Interviewer: What chemical problem does this site on the sulfur reduction protein DsrE pose for a nanobody?

Designer: It mixes nonpolar patches with charged side chains and exposed backbone. A binder has to cover the greasy parts while giving the polar groups partners to replace the water they lose. Every structure and outcome here is computed, with nothing measured in a laboratory.

Interviewer: The target is: MKLAIILNTNDPETAWNALRLAHRAVQEKDTVSVFLLGNGVELEQIQSDQFKVQDMLKQYIEASGEILACGTCLKSRGMTEGSQSCPASNLDTLYKLIKKSDKVLTF

The starting nanobody, numbered sequentially rather than by an antibody scheme, is: QLQLVESGGGLVQAGGSLRLSCTASGSTRRMGWFRQGPGKEREFVAYILVDFDATYYADSVKGRFTISRDNAKNTLYLQMNSLKSEDTAVYYCAAVEKGAPVSDYVWGKGTRVTVSS

Predicted starting complex, target first:
């Protein structure tokens, strides 16, 4: 299955659950892409003792999970372009991602 | 070991066109082009997410460059139109092997593009 997951929030529990599902899907051999919009582009900066977002992110990336960040959303927050692990992207790329996916989920 | 072989570089006048090619020896999940101009850091040009056929371009090349892929030949292309002197650089093919971590890029040796005014 080709699965696209859109993350719009920096809420630790929401981000953690989105990543747990994404990781589970990769383990099932699904083709998964996580796309960060809005506050979701802050994913690599989320700190929470209760919800181990960074641990889950590491596991997803190590399992060959794909993550992309909206470049416009990064720029509007004064952030540099995305990281090597989470490169910048845009809405044109997101649209093609959605068009080619079997399922699209938003968190 | 994933191998990347670039070709298609050369000398071209401003306003002209070139097409770069990159053949991969194995399955990839992401392929792209980077470039390094004289005295500059390597910069992103374009990528394609192979399984989604989803493309992304740096602002400096958007509308002028087109990235595409031939699955049967396992070959990535960069069609460069309306070339400018600031496009002069060594162009590197880069890819992430299928199953590898997203940060584990493999790089080609590069192909030189010179745009004369």
């Amino acid at each position: 299955m080709k699965l696209a997951i859109i993350l719009n929030t920096n809420d630790p529990e929401t981000a953690w659950n989105a990543l747990r599902l994404a990781h589970r899907a990769v383990q099932e051999k699904d083709t998964v892409s996580v796309f960060l919009l809005g506050n979701g582009v802050e994913l690599e900066q989320i700190q929470s003792d209760q919800f181990k977002v960074q641990d889950m992110l590491k596991q997803y990336i190590e399992a060959s999970g794909e993550i992309l960040a909206c470049g416009t959303c990064l720029k509007s927050r004064g952030m540099t372009e995305g990281s090597q692990s989470c490169p910048a992207s845009n809405l044109d790329t997101l649209y093609k991602l959605i068009k080619k996916s079997d399922k699209v989920l938003t968190f | 070991q994933l191998q990347l072989v670039e070709s298609g570089g050369g000398l071209v006048q401003a306003g002209g066109s070139l097409r770069l090619s990159c053949t991969a020896s194995g399955s990839t999940r992401r392929m792209g082009w980077f470039r390094q101009g004289p005295g500059k850091e390597r910069e992103f040009v374009a990528y394609i997410l192979v399984d989604f056929d989803a493309t992304y371009y740096a602002d400096s090349v958007k509308g002028r460059f087109t990235i595409s892929r031939d699955n049967a030949k396992n070959t990535l292309y960069l069609q460069m139109n309306s070339l400018k002197s600031e496009d002069t650089a060594v162009y590197y093919c880069a890819a992430v092997e299928k199953g590898a971590p997203v940060s584990d890029y493999v790089w080609g040796k590069g192909t030189r593009v010179t745009v004369s005014s």

Each step builds on the best design so far, the parent. Do leucine in place of Tyr47, valine in place of Phe52 and histidine in place of Tyr56 together improve binding?

Designer: No, predicted binding is far worse. In the parent, Tyr47 hydrogen-bonds to target Ala88 and Ser89, Phe52 lies against target Thr31, Ser33, Leu97 and Lys100, and Tyr56 covers target Ala88 through Asn90. The variant has no reliable placement, and the blame cannot be divided.

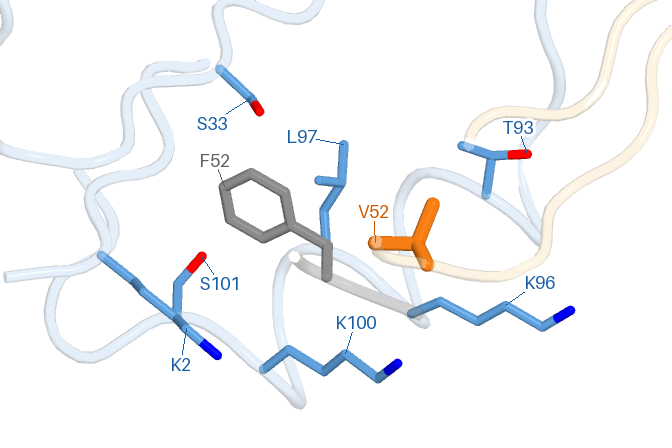
Valine in place of Phe52, with the old side chain gray, the new one orange and target residues, including Ser33, Leu97 and Lys100, blue. In every panel, a dashed line is a polar contact in that particular model; the discussion ignores those that don't recur across predictions.

Interviewer: Describe the consequence of tyrosine in place of Thr55.

Designer: A steep predicted decline. Thr55 hydrogen-bonds to target Lys96 and, through its backbone, to target Thr93. A bulky ring may not fit beside that helix, though the variant's pose is too uncertain to tell.

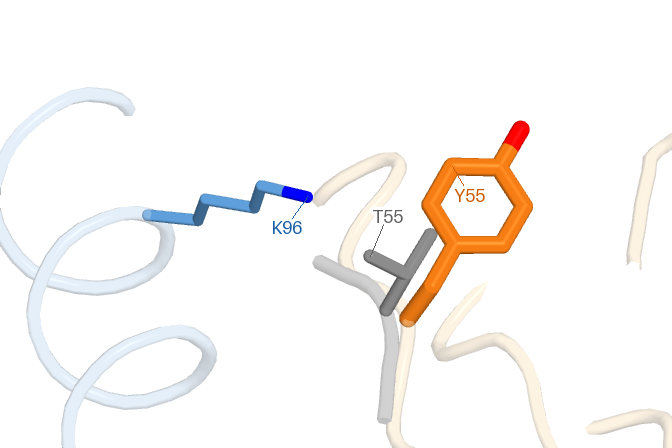
Tyrosine in place of Thr55, beside target Lys96.

Interviewer: Predict how tyrosine in place of Asp51 affects complex formation.

Designer: It is predicted to leave it about unchanged, so the parent stays. Both residues touch target Thr31 and make a backbone hydrogen bond to target Lys2, suggesting that the negative charge is dispensable.

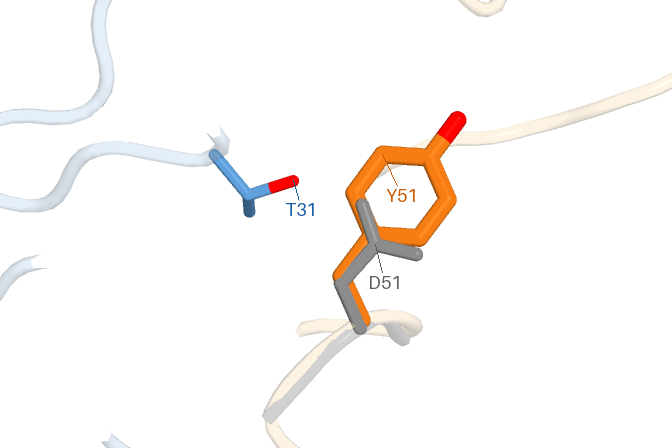
Tyrosine in place of Asp51, beside target Thr31.

Interviewer: Briefly: histidine in place of Tyr56, alone, and binding?

Designer: It impairs predicted binding. Tyrosine's packing along target Ala88, Ser89 and Asn90 gives way to an uncertain pose. A smaller, more polar ring probably covers that loop less well.

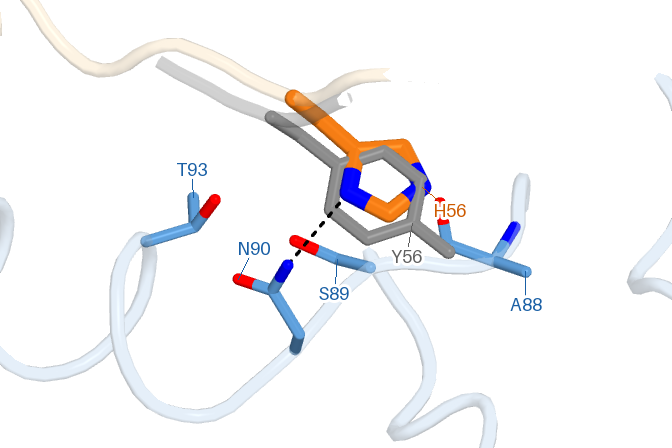
Histidine in place of Tyr56, near target Ala88, Ser89 and Asn90.

Interviewer: Were the binder to carry aspartate in place of Tyr47, glutamine in place of Ala54 and threonine in place of Ser103, how would it fare?

Designer: Far worse than the parent, by prediction, with no dependable pose. Ala54 and Ser103 only graze the target, whereas Tyr47 makes hydrogen bonds and rests on target Leu68. Putting a charge beside that leucine is a plausible culprit, but this step does not isolate it.

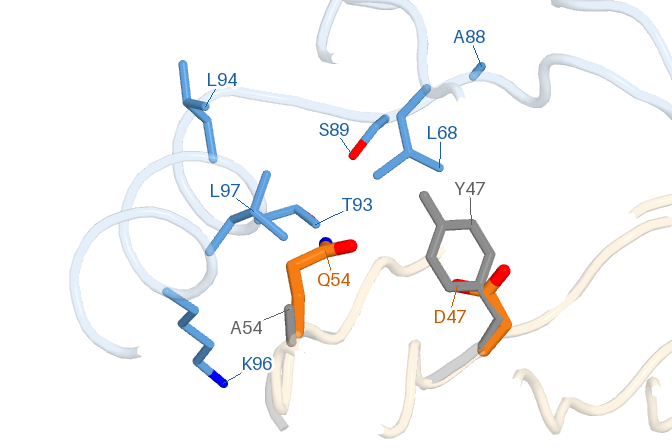
Glutamine in place of Ala54 and aspartate in place of Tyr47, overlaid on the parent's pose near target Leu68, Ser89 and Lys96.

Interviewer: Is leucine in place of Tyr56 a neutral change?

Designer: No, it is predicted to be strongly detrimental, and the binder cannot be placed with confidence. Nonpolar bulk alone apparently cannot replace tyrosine's flat ring against target Ala88 through Asn90.

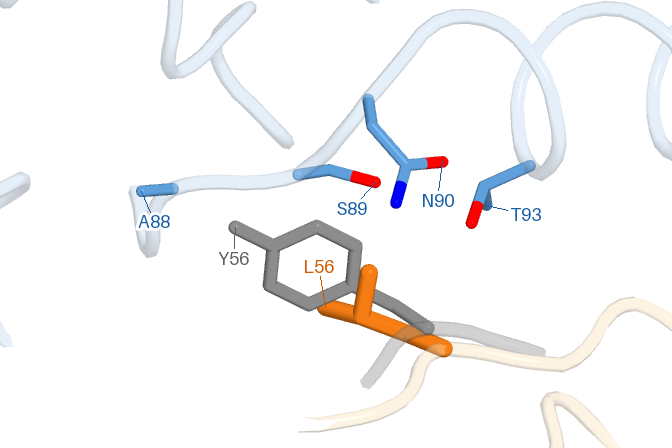
Leucine in place of Tyr56, near target Ala88, Ser89 and Asn90.

Interviewer: Does asparagine in place of Thr55 improve binding?

Designer: No, the prediction is roughly neutral, and threonine stays. Asparagine keeps the hydrogen bonds to target Thr93 and Lys96. Set beside the tyrosine result, this suggests that a compact polar residue suits the position.

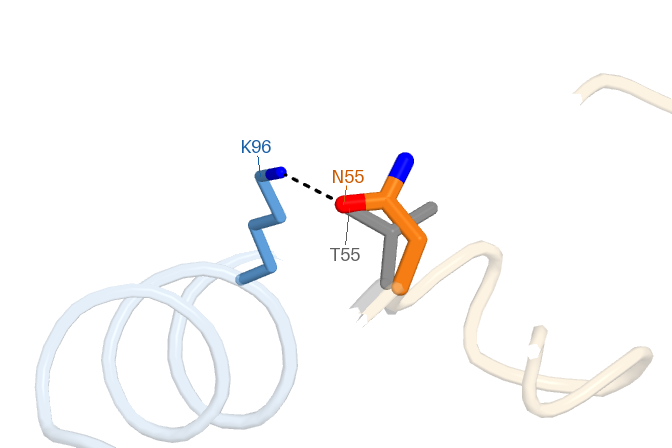
Asparagine in place of Thr55, beside target Lys96.

Interviewer: Sum up the consequence of methionine in place of Tyr56.

Designer: A large predicted decline. No trustworthy arrangement replaces the packing on target Ala88 through Asn90. A flexible chain seems no better than leucine at standing in for the ring, while histidine, which is still aromatic, costs less.

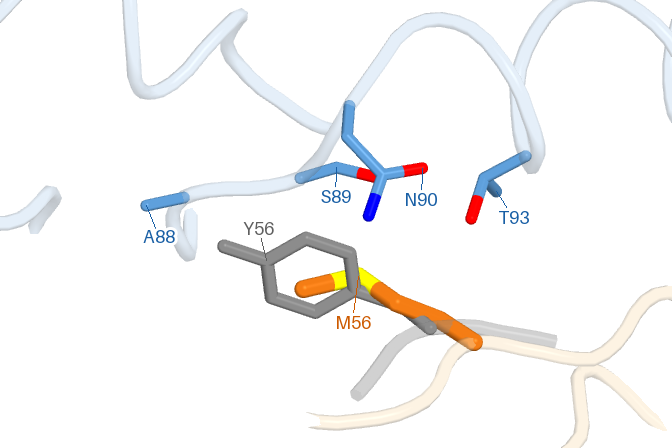
Methionine in place of Tyr56, near target Ala88, Ser89 and Asn90.

Interviewer: What do you predict for complex formation with serine in place of Gly99?

Designer: It is predicted to be strongly favoured, and this becomes the parent. Position 99 keeps its backbone hydrogen bond to target Ser64. Elsewhere, binder Leu49 gains contact with target Leu97, binder Arg29 loses its hydrogen bond to target Ser64, and binder Val102 leaves target Ile61. Serine may restrain the loop, but the contacts do not explain so large a gain.

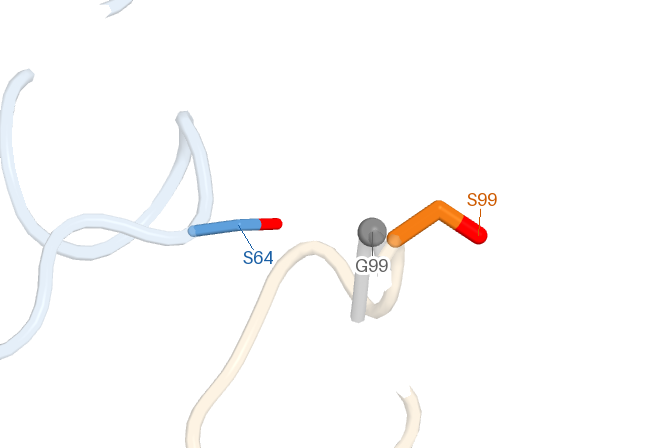
Serine in place of Gly99, beside target Ser64.

Interviewer: In short: leucine in place of Arg29 and binding?

Designer: It improves predicted binding and is carried forward. Arginine's salt bridge to target Glu66 and contact with target Ser64 give way to leucine packing against that glutamate. Binder Arg30 also gains packing there, binder Tyr47 reaches target Pro87, and binder Val102 pairs its backbone with that of target Ile61. Perhaps Arg30 already supplies all the positive charge the glutamate needs.

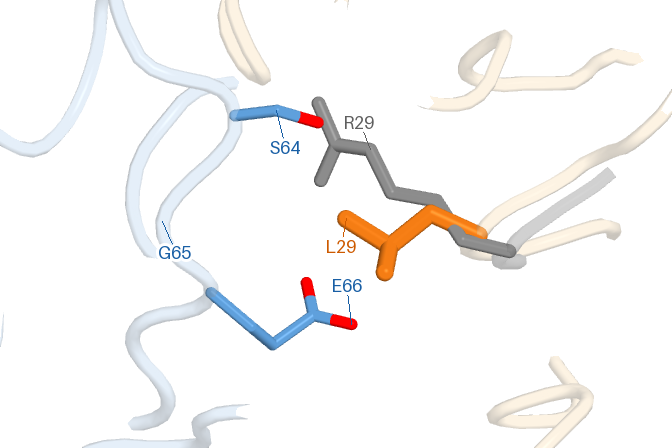
Leucine in place of Arg29, near target Ser64, Gly65 and Glu66.

Interviewer: With glycine in place of Ser103, how would the binder fare against this parent?

Designer: About on par in the prediction, so it is not adopted. Serine rests against target Ser85, while glycine only brushes target Gln84 and Ser85. That side chain seems to contribute little.

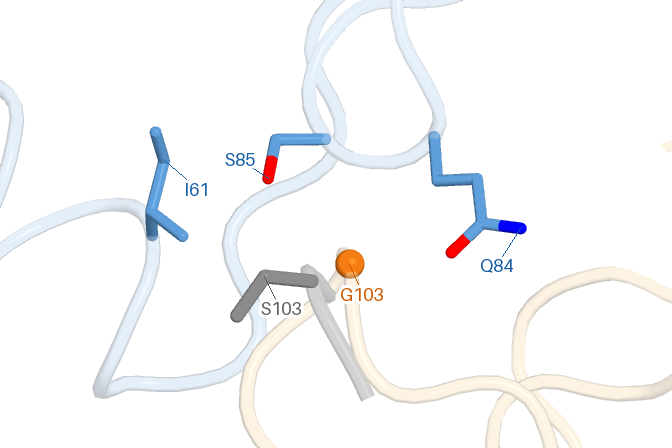
Glycine in place of Ser103, near target Ile61, Gln84 and Ser85.

Interviewer: Is it neutral to combine tryptophan in place of Tyr47, lysine in place of Leu49 and threonine in place of Tyr56?

Designer: No, it is predicted to be highly detrimental, leaving no credible pose. The parent's two tyrosines cover the target loop from Pro87 to Asn90, and its Leu49 touches target Glu66 and Leu68. Losing Tyr56 could be enough, judging from earlier steps, though the larger ring and new charge may also hurt.

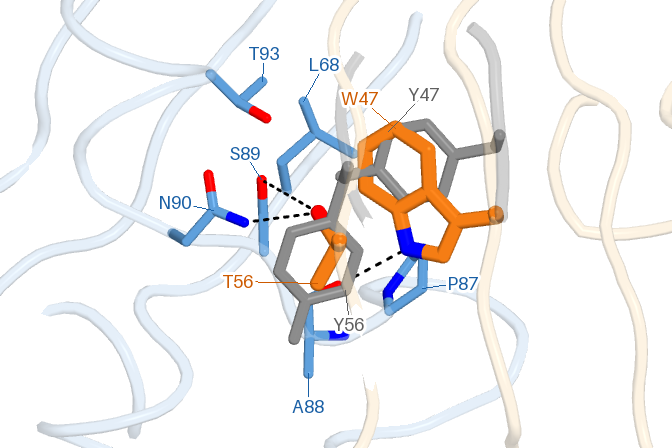
Tryptophan in place of Tyr47 and threonine in place of Tyr56, near target Leu68 and Pro87 through Asn90.

Interviewer: Does binding improve with asparagine in place of Leu29, histidine in place of Phe52 and alanine in place of Tyr56?

Designer: No, it is predicted to be much worse, and the pose is unresolved. Polar groups replace leucine against target Glu66 and phenylalanine against target Val32 and Leu97, while alanine removes the ring over target Ala88 through Asn90. Any of these could contribute.

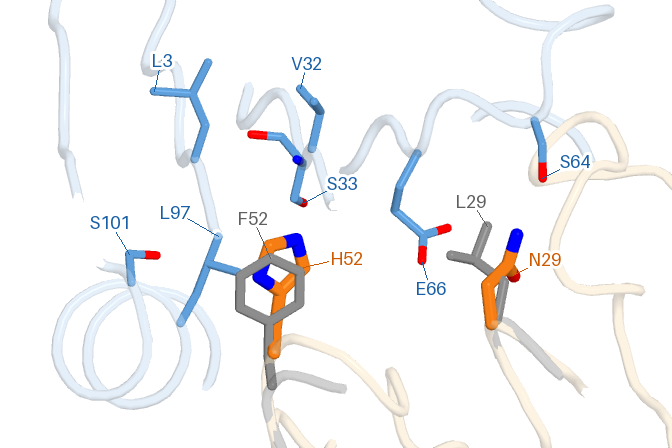
Histidine in place of Phe52 and asparagine in place of Leu29, overlaid on the parent's pose near target Val32, Glu66 and Leu97.

Interviewer: Give a short verdict on glycine in place of Asp53, valine in place of Ala54 and leucine in place of Val102.

Designer: A predicted decline. Glycine gives up aspartate's glancing contact with target Lys96 and Lys100, valine still touches that Lys96, and leucine keeps the backbone bond to target Ile61. Binder Arg30 and Tyr105 gain hydrogen bonds to the target backbone, but binder Thr55 loses its bond to target Lys96, and binder Leu29 and Arg30 lose packing on target Glu66. The losses may outweigh the gains, with no single substitution clearly responsible.

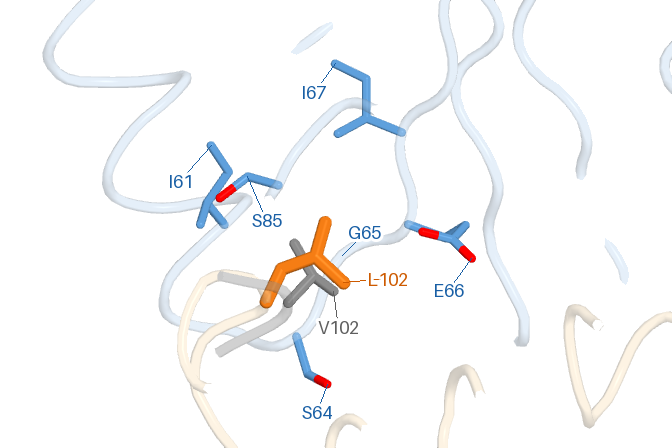
Leucine in place of Val102, near target Ile61, Gly65, Glu66 and Ser85.

Interviewer: Predict complex formation with glycine in place of Ser99, methionine in place of Val102 and glycine in place of Ser103.

Designer: It is predicted to be favoured, and all three pass into the parent. Methionine keeps valine's backbone bond to target Ile61, trades packing there for target Glu66, and adds a backbone hydrogen bond to target Ser85. Binder Arg30 also gains a bond to that serine's backbone. Gly99 still bonds to target Ser64, and Gly103 makes little contact. Methionine's reach may help, but it is never tested alone, and the gain comes while undoing an earlier beneficial substitution, so the credit belongs to the combination.

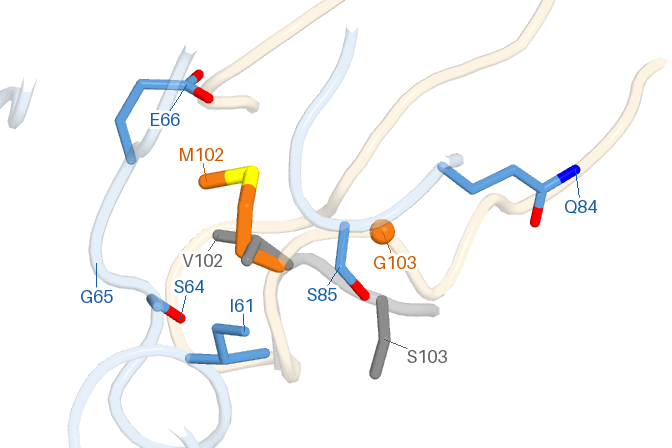
Methionine in place of Val102 and glycine in place of Ser103, near target Ile61, Glu66, Gln84 and Ser85.

Interviewer: Briefly: histidine in place of Arg30 and binding?

Designer: It severely impairs predicted binding. Arginine forms a salt bridge with target Glu66, hydrogen-bonds to the backbone of target Gln84 and Ser85, and lies against target Pro87. Histidine scarcely reaches the target, the binder shifts, and its Tyr47 loses contact with target Leu68 and the bond to target Ala88. Arginine's length and charge probably both matter.

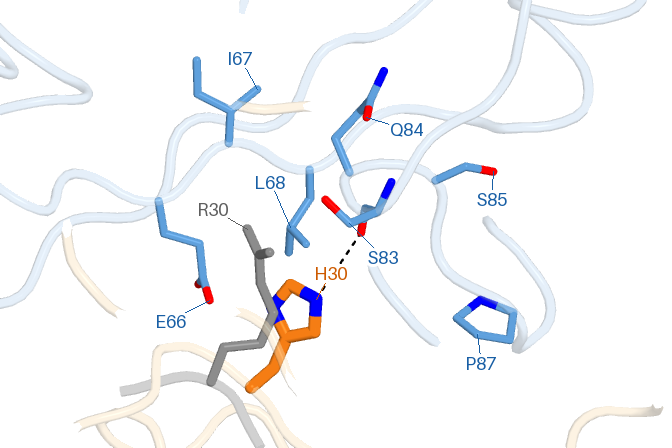
Histidine in place of Arg30, near target Glu66, Gln84, Ser85 and Pro87.

Interviewer: Which design is best overall?

Designer: The one with leucine in place of Arg29, methionine in place of Val102 and glycine in place of Ser103, with position 99 back to glycine. It is predicted to bind far better than the start, with a confidently modelled interface.

Its sequence is: QLQLVESGGGLVQAGGSLRLSCTASGSTLRMGWFRQGPGKEREFVAYILVDFDATYYADSVKGRFTISRDNAKNTLYLQMNSLKSEDTAVYYCAAVEKGAPMGDYVWGKGTRVTVSS

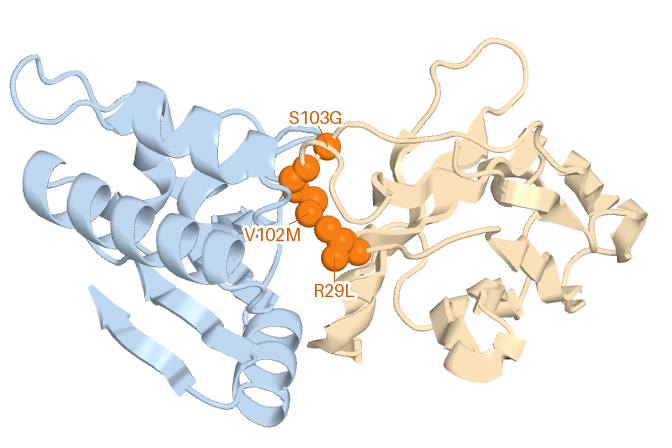
The whole final complex, with the target pale blue, the binder pale orange and side chains that differ from the start as orange spheres.

Interviewer: What does this target want from a binder?

Designer: The predictions most clearly favour a long, positive arginine at binder position 30, linking target Glu66 to nearby loop backbone, and tyrosine at 56, covering target Ala88 through Asn90. They also support keeping binder Tyr47, Leu49 and Phe52 over the nonpolar surface around target Leu68 and Leu97, though these change only in groups.

They favour a compact polar residue at binder position 55, leucine over arginine at 29, and a loop from 99 to 103 whose backbone bonds to target Ile61 and Ser64, with Met102 in the best combination. Binder positions 51 and 103 tolerate the single substitutions tried. The predictions argue against a bulky ring at 55, histidine at 30, and every replacement tried for Tyr56.